# Antibody Fv variants against a molybdopterin synthase subunit

The target is the molybdopterin synthase sulfur carrier subunit from Halobacteriales.

Target sequence: MTVEWRLFADLAERAGQRRVSVRVEPTATVGDALAALFEACPALRERGLDDDSSAVRDSVTVLCDGDPAATDDPVDDADELALLPPASGG

Starting heavy (HC) and light (LC) variable domains, each numbered sequentially: VH: QVQLVQSGAEVKKPGASVKVSCKAFGYTFTDYYIHWVRQAPGQGLEWVGWINPKSGKTNYAQKFQGRVTMTRDTSISTAYMELSRLRSDDTAVYYCARSKSTTLTLKIWGQGTMVTVSS VL: DIQMTQSPSSVSASVGDRVTIACRASESIDSLFNWYQQRPGKAPQLLIYATSILLYGVPSRFSGSGSGTDFTLTINSLQPEDFATYYCQQYHNGRATFGGGTKLEIK

Here is the predicted structure of the unmutated complex.
Amino acid sequence: MTVEWRLFADLAERAGQRRVSVRVEPTATVGDALAALFEACPALRERGLDDDSSAVRDSVTVLCDGDPAATDDPVDDADELALLPPASGG
Amino acid sequence: QVQLVQSGAEVKKPGASVKVSCKAFGYTFTDYYIHWVRQAPGQGLEWVGWINPKSGKTNYAQKFQGRVTMTRDTSISTAYMELSRLRSDDTAVYYCARSKSTTLTLKIWGQGTMVTVSS
Amino acid sequence: DIQMTQSPSSVSASVGDRVTIACRASESIDSLFNWYQQRPGKAPQLLIYATSILLYGVPSRFSGSGSGTDFTLTINSLQPEDFATYYCQQYHNGRATFGGGTKLEIK
């Protein structure tokens, strides 16, 4: 199964591209798709993961079809995945 | 293809109940929340509530508490919304839509079901 | 609950015009703010999520911006197929509100 990541702001700059296609198993989670993204774009690891726990940093947001997503949420090939910096407040 | 297909139009009298169905195709039904949103003729969108098909848990907008019941049948990948004690101002198109979470970012919508309440 | 004030309620414009639609939230929250397009007789369609991100396949003449309480949808070079009603929407703590809608008439 192929899923597409959309990258924004400094994340796109670090990756050198705005869109990254990755292959995952049909039973993949958001976490699996993130791991595949970081394998394809290693420069994103330090920005996207906590150094100590390898958990997704609070300084990035993962969206699935515009909804906030947890790493153990399932994905399908109809989902649009996005990785963003944190939302700005008022 | 991922899609939601709703039951057909209903005409009801005041005081009756209506039950609208929303059948899911092309994805794992229990992995996504189903939201219900209605729209009276010529008016805006109004959130009614959501159901988590995995657990059966629901959350209803305060306006509909006590009159709406959302259920599902996971064996046929179908969600239901039942609205009781109908009034003329319940006349609306009722939509189902899916989301990954309880937020209202809704990409995939059903086609809508017109419910008309008239004497 | 958070209230959304959407303006204008309707607008008439010609093909090729730029149209701007505004929404104001009663409280400042995060930037997860959505826009929907609804064509006559059809279900609403997600257009923009997270304030400014176009859903895949949405034409680049659409754009969204805003922060805090004030958000806008802009259509550059209006096309005949853009005749529709537009709704803003936000969420907070699992609750969501839609704006009242803006009917865009071509002419």
């Amino acid at each position: 199964m192929t899923v597409e990541w959309r990258l924004f702001a400094d994340l796109a700059e670090r990756a050198g591209q705005r869109r990254v296609s990755v292959r995952v198993e049909p039973t993949a989670t958001v976490g699996d798709a993130l791991a595949a993204l970081f394998e394809a774009c290693p420069a994103l690891r330090e920005r996207g993961l906590d150094d100590d726990s390898s958990a997704v940093r609070d300084s990035v947001t993962v969206l699935c079809d515009g909804d906030p997503a947890a790493t153990d949420d399932p994905v399908d090939d109809a989902d649009e995945l996005a990785l963003l910096p944190p939302a700005s407040g008022g | 293809q991922v899609q939601l297909v709703q039951s057909g139009a209903e005409v009801k009298k005041p005081g009756a109940s209506v039950k609208v169905s929303c059948k899911a195709f092309g994805y794992t039904f229990t992995d996504y929340y189903i939201h219900w949103v209605r729209q009276a003729p010529g008016q805006g969108l109004e959130w009614v509530g959501w159901i988590n098909p995995k657990s059966g848990k629901t959350n209803y907008a305060q306006k509909f508490q006590g009159r709406v019941t959302m259920t599902r049948d996971t064996s046929i990948s179908t969600a239901y919304m039942e609205l009781s004690r109908l009034r003329s101002d319940d006349t609306a198109v009722y939509y189902c839509a899916r989301s990954k979470s309880t937020t209202l970012t809704l990409k995939i919508w059903g086609q809508g079901t017109m419910v008309t309440v008239s004497s | 609950d958070i209230q959304m004030t959407q303006s204008p309620s309707s607008v008439s414009a010609s093909v090729g015009d730029r149209v701007t639609i505004a929404c104001r939230a009663s409280e400042s929250i995060d930037s997860l703010f959505n826009w929907y397009q609804q064509r006559p007789g059809k279900a609403p369609q997600l257009l923009i999520y997270a304030t400014s991100i176009l859903l895949y396949g949405v034409p680049s003449r659409f754009s969204g911006s805003g922060s805090g309480t004030d958000f806008t949808l802009t259509i550059n070079s209006l096309q005949p197929e853009d005749f529709a009603t537009y709704y803003c929407q936000q969420y907070h703590n699992g609750r969501a509100t839609f704006g009242g809608g803006t009917k865009l008439e071509i002419k």

Nothing here is measured: both the structures and the effects on binding are computed predictions.

## The LC contacts around target Glu80

If HC Ser101→Thr + LC Tyr49→His is applied to the starting design, predicted binding goes down. LC Tyr49, a framework residue, rests against target Leu63, Gly66 and Glu80 and hydrogen-bonds to that glutamate, while HC Ser101 only grazes the target. A smaller ring may cover this patch poorly, but the variant cannot be placed reliably.

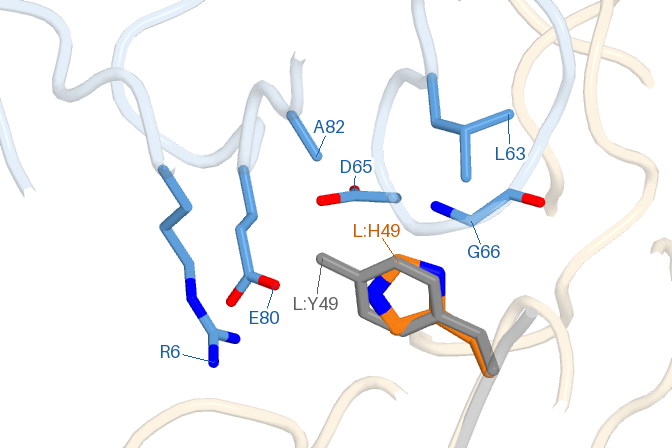
LC Tyr49→His, overlaid on the earlier pose near target Leu63, Gly66 and Glu80, with the old side chain gray, the new one orange and target residues blue. Dashes in these pictures mark polar contacts in a single prediction; the description keeps to bonds found in a majority of the models.

The HC Ser99→Ile + LC Asp30→Glu + LC Tyr56→Asn variant seems, in the prediction, to have lower affinity than the parent sequence, the best design so far. Only LC Tyr56 has substantial contacts beforehand, lying against target Arg19 and bonding through its backbone to target Glu80. Without a trustworthy new pose, the cause stays open.

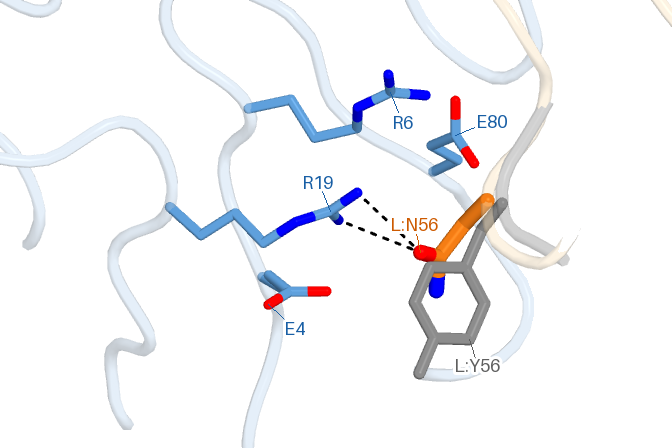
LC Tyr56→Asn near target Arg6, Arg19 and Glu80.

## The HC loops and the acidic stretch

The thing to know about HC Asp31→His is that it greatly strengthens the modelled interaction, and it is carried forward. Both side chains at this CDR-H1 position sit against target Pro74. Elsewhere, HC Arg98 gains a salt bridge to target Asp65, and HC Ser101 a backbone hydrogen bond to target Asp67. Removing a negative charge beside such an acidic surface plausibly relieves repulsion.

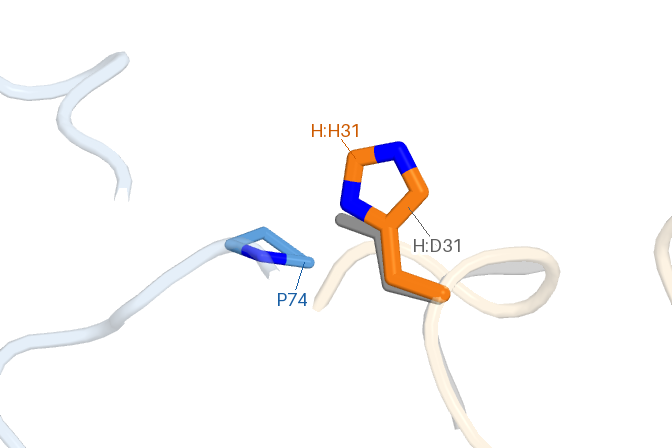
HC Asp31→His beside target Pro74.

With HC Lys100→Ala + HC Lys107→Asn installed, the Fv is expected to be a far inferior binder. In CDR-H3, HC Lys100 lies against target Cys64 and its neighbors and bonds to the backbone of target Pro74, while HC Lys107 pairs with target Asp65. No dependable pose emerges, plausibly because two complementary charges disappear together.

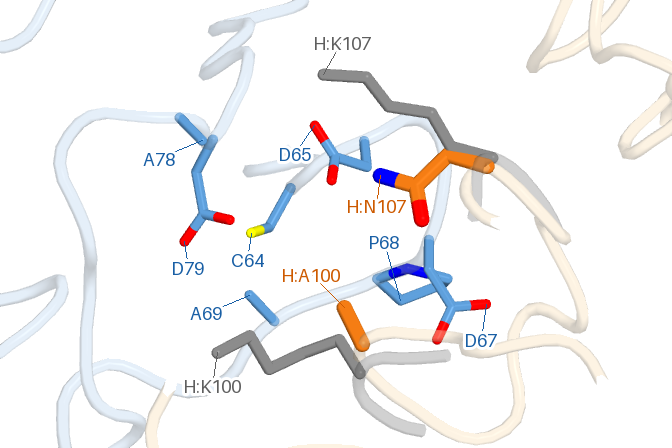
HC Lys100→Ala + HC Lys107→Asn, overlaid on the earlier pose near target Cys64, Asp65 and Asp67.

The HC Thr103→Ala + LC Ser31→Tyr variant's predicted affinity rises above that of the parent sequence, which it replaces. HC Ala103 gives up a hydrogen bond to target Asp67 but stays against target Pro68. In CDR-L1, the tyrosine reaches target Thr61 and Ala87, where serine has no steady contact. That added surface may explain the gain, though neither substitution is tested alone.

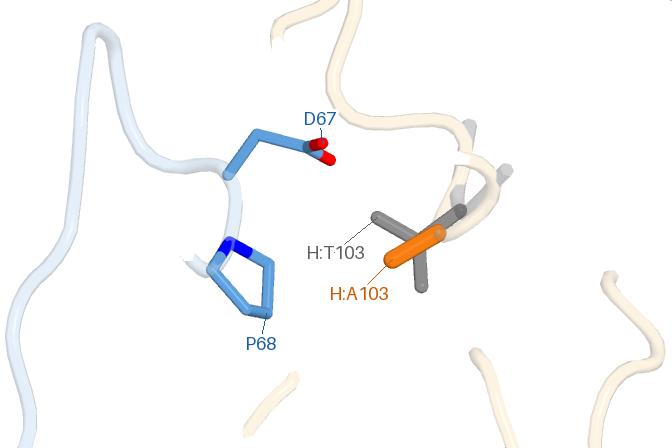
HC Thr103→Ala beside target Asp67 and Pro68.

If HC Thr102→Lys + HC Lys107→Glu + LC His92→Phe is applied, computed binding drops sharply. HC Thr102 only brushes target Asp67, and LC His92 has no consistent partner. The new pose is uncertain, but the likeliest problem is the charge reversal, which puts an acid in place of target Asp65's salt-bridge partner.

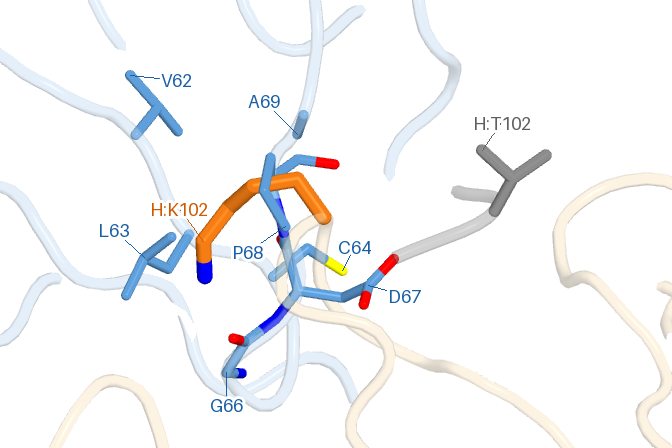
HC Thr102→Lys, overlaid on the earlier pose near target Gly66, Asp67 and Pro68.

## Contacts with target Arg19, Asp76 and Asp79

For HC Thr102→Lys + LC Tyr56→Ser, modelled affinity seems about the same, and the parent sequence stays. HC Lys102 skims target Asp67, as the threonine does. LC Ser56 keeps the backbone bond to target Glu80 and trades ring packing for hydrogen bonds to target Arg19 and Glu80, so the ring appears dispensable.

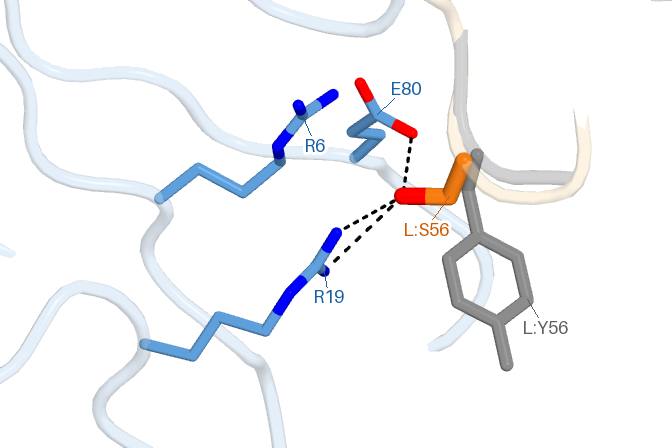
LC Tyr56→Ser with target Arg6, Arg19 and Glu80.

The point about HC Tyr27→Lys + HC Arg98→Asn is that it leaves the predicted interaction about as strong as before, and it is not kept. HC Asn98 loses the salt bridge to target Asp65. However, HC Lys27, replacing a marginal contact, pairs with target Asp79, and HC Lys100 gains bridges to target Asp76 and Asp79. These new charge pairs may offset the loss.

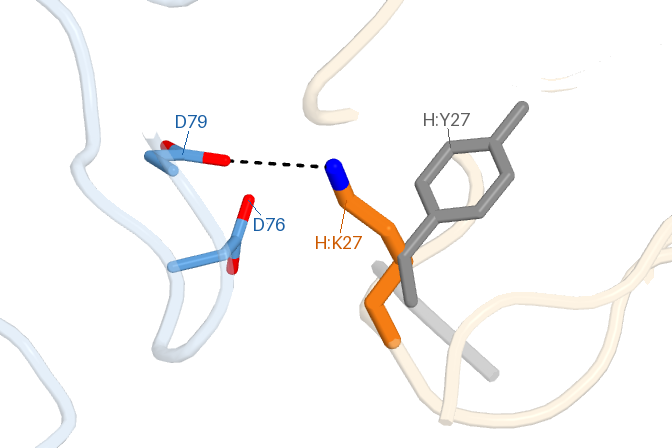
HC Tyr27→Lys beside target Asp76 and Asp79.

## CDR-H3 along target Asp65 to Pro68

With HC Thr28→Asn + HC Lys107→His + LC Tyr31→Val in place, the model gives a much poorer binder. HC Asn28 loses a backbone bond to target Asp76, HC His107 offers target Asp65 a hydrogen bond instead of a salt bridge, and LC Val31 falls short of target Thr61 and Ala87. All three losses could contribute.

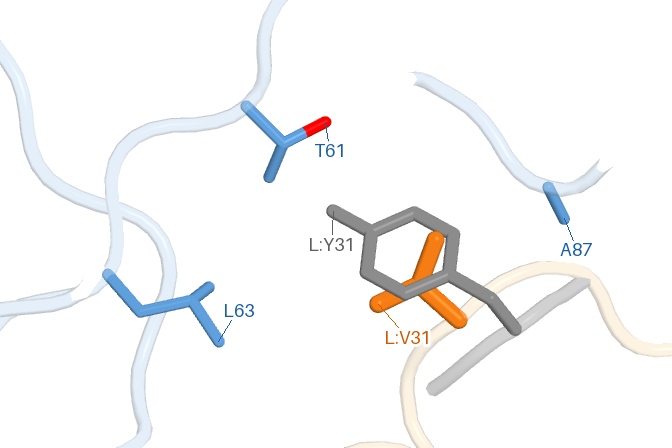
LC Tyr31→Val near target Thr61, Leu63 and Ala87.

The HC Ala103→Ser + HC Lys107→Gly + LC Leu55→Glu variant's affinity is predicted to sink far below that of the parent sequence. No reliable pose shows whether HC Ser103 still meets target Pro68. Glycine cannot keep the salt bridge to target Asp65, though, and the new glutamate may be repelled by target Glu80, which the leucine lightly touches.

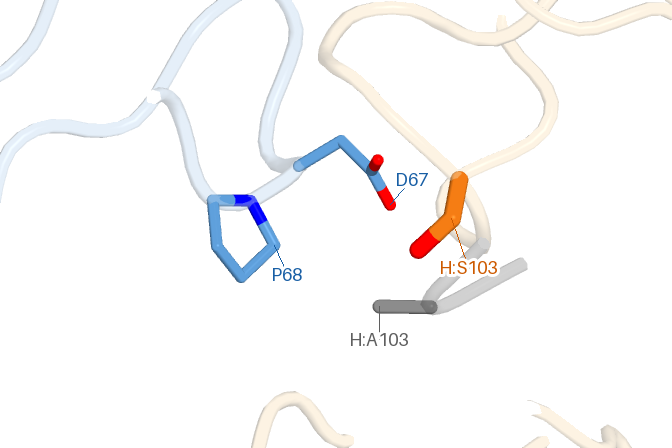
HC Ala103→Ser, overlaid on the earlier pose beside target Asp67 and Pro68.

If HC Tyr32→Leu + HC Thr105→Asn + LC Ile53→Tyr is introduced, predicted binding falls steeply. In the parent sequence, HC Tyr32 hydrogen-bonds to target Asp79, HC Thr105 bonds to target Gly66 and Asp67, and LC Ile53 nestles against target Phe8 and Leu84. With three contact sites altered and no convincing pose, their effects cannot be separated.

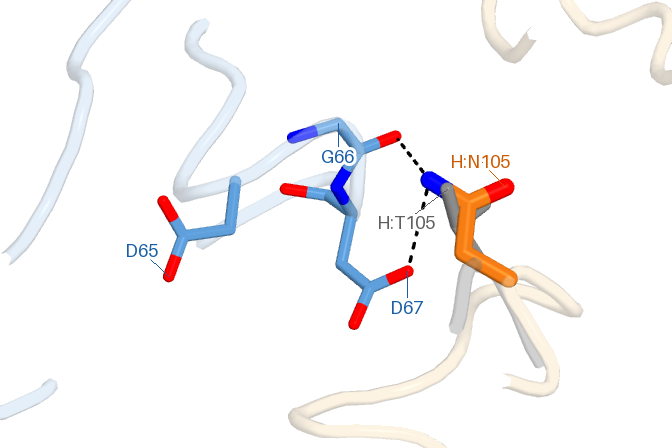
HC Thr105→Asn with target Asp65, Gly66 and Asp67.

The HC Arg98→Tyr + HC Ser101→Gln variant's computed affinity appears much lower than that of the parent sequence. The tyrosine forfeits the salt bridge to target Asp65, and the glutamine loses serine's hydrogen bonds to target Asp67. Since losing HC Arg98 is tolerated alongside HC Lys27, the trouble may be missing compensation, or extra bulk disturbing CDR-H3.

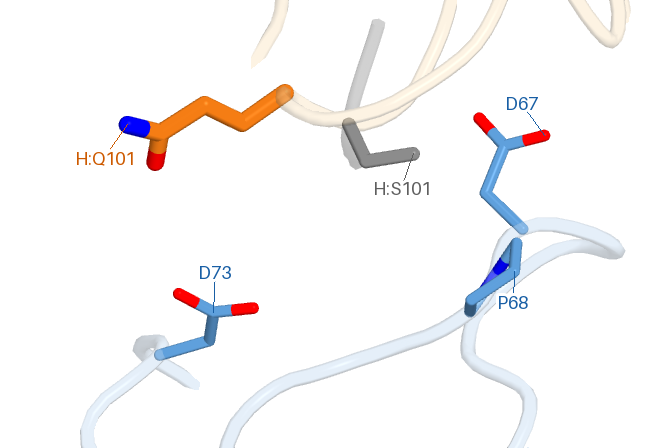
HC Ser101→Gln near target Asp67, Pro68 and Asp73.

What matters about HC Ser101→Gly + HC Leu104→Ser + LC Leu55→Lys is that it strengthens the predicted interaction, giving a new parent sequence. HC Gly101 retains only the backbone bond to target Asp67, and HC Ser104 adds another where leucine hardly touches. HC Lys100 loses its own bond to that aspartate but gains a salt bridge to target Asp79. Smaller residues may help the loop settle, and LC Lys55, though only grazing target Glu80, may add favorable charge.

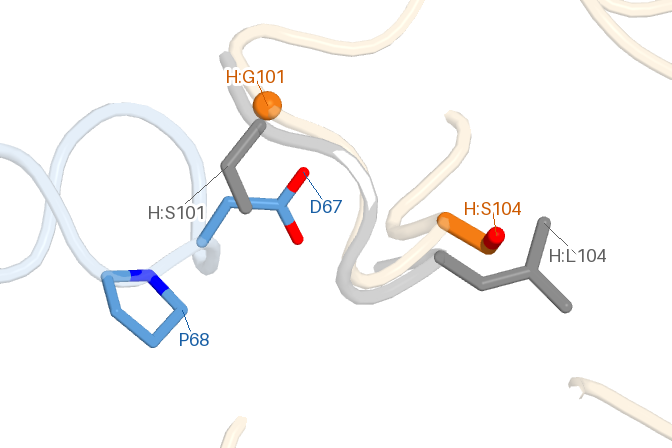
HC Ser101→Gly + HC Leu104→Ser beside target Asp67 and Pro68.

## The CDR-H3 tip and the LC face

With HC Ala103→Gly + LC Tyr49→Lys + LC Ile53→Leu installed, the Fv is predicted to bind far more weakly. The glycine largely loses contact with target Asp67, and the neighboring HC Ser104 bond goes too. LC Leu53 still meets target Phe8. LC Lys49 turns a hydrogen bond to target Glu80 into a salt bridge but sits close to target Arg6, where repulsion may cancel the benefit.

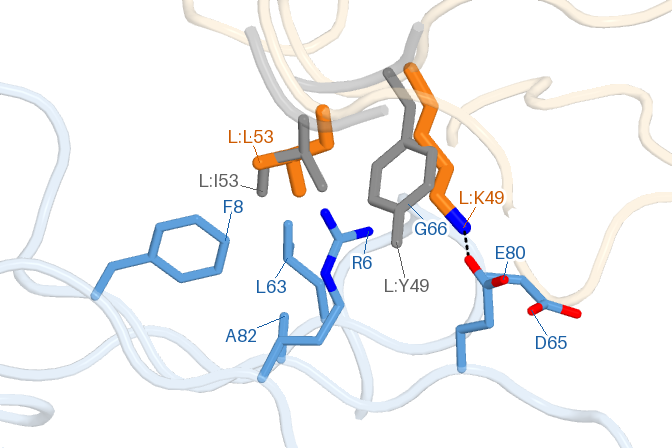
LC Tyr49→Lys + LC Ile53→Leu near target Arg6, Phe8 and Glu80.

The HC Ala103→Ser + LC Tyr31→Ser + LC Tyr56→Ser variant's expected affinity sinks far below that of the parent sequence. HC Ser103 only skims target Asp67, and LC Ser31 loses target Ala87. LC Ser56 again bonds to target Arg19 and Glu80, an arrangement tolerated earlier, so suspicion falls on the other two substitutions.

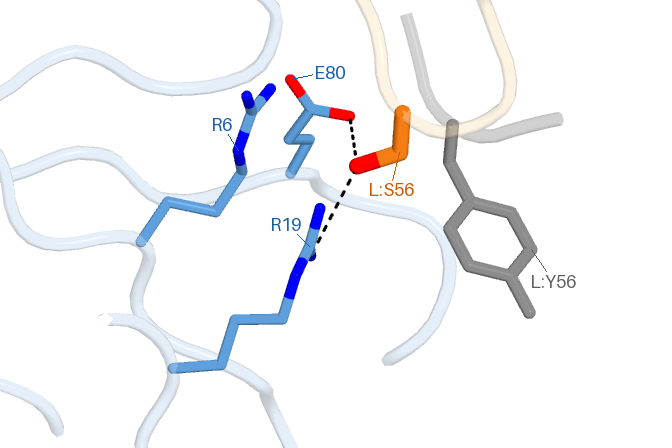
LC Tyr56→Ser beside target Arg6, Arg19 and Glu80.

If HC Ala103→Ile + LC Tyr31→Trp is applied, modelled binding goes down. Both positions keep their partners, while the isoleucine adds target Pro68 and a backbone bond to target Asp67, and the tryptophan adds target Thr61 and Leu63. The contacts do not explain this decline.

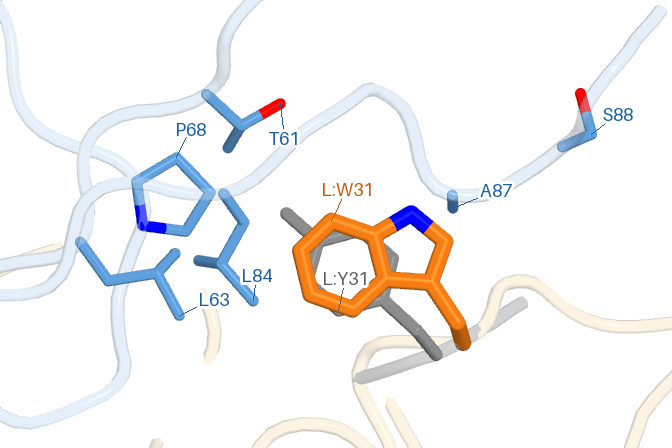
LC Tyr31→Trp with target Thr61, Leu63 and Ala87.

## The whole interface

The best design carries HC Asp31→His + HC Ser101→Gly + HC Thr103→Ala + HC Leu104→Ser + LC Ser31→Tyr + LC Leu55→Lys, and is predicted to bind far better than the start.

Its sequence: VH: QVQLVQSGAEVKKPGASVKVSCKAFGYTFTHYYIHWVRQAPGQGLEWVGWINPKSGKTNYAQKFQGRVTMTRDTSISTAYMELSRLRSDDTAVYYCARSKGTASTLKIWGQGTMVTVSS VL: DIQMTQSPSSVSASVGDRVTIACRASESIDYLFNWYQQRPGKAPQLLIYATSILKYGVPSRFSGSGSGTDFTLTINSLQPEDFATYYCQQYHNGRATFGGGTKLEIK

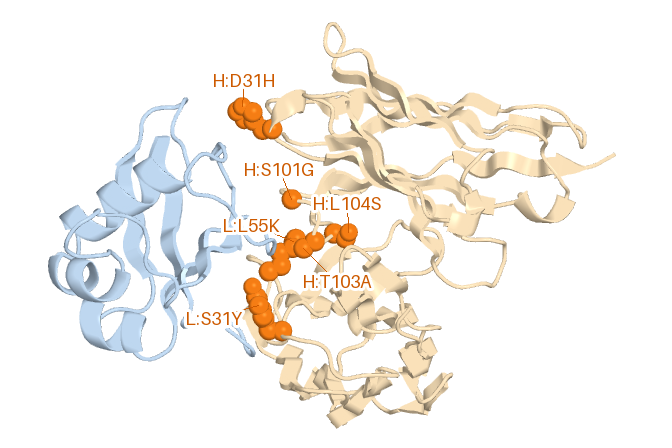
The final complex, with the target pale blue, the binder pale orange and side chains that differ from the start as orange spheres.

The predictions favor a binder that meets the target's acidic loops with positive charge and hydrogen-bond donors. HC Arg98 and HC Lys107 pair with target Asp65, HC Lys100 and HC Tyr32 engage target Asp79, and histidine is preferred to aspartate at HC position 31, the only substitution tested alone. Around target Asp67, the models favor small residues at HC positions 101, 103 and 104, with hydrogen bonds from the loop backbone and HC Thr105. On the LC side, they favor tyrosines at positions 31 and 49, with an aliphatic residue at 53 against target Phe8.

The cautions rest on combined substitutions. Every variant lacking HC Lys107 is predicted to bind far worse, so that lysine looks worth keeping. The predictions also argue against enlarging HC position 101, moving away from alanine at HC position 103, and placing a positive charge beside target Arg6.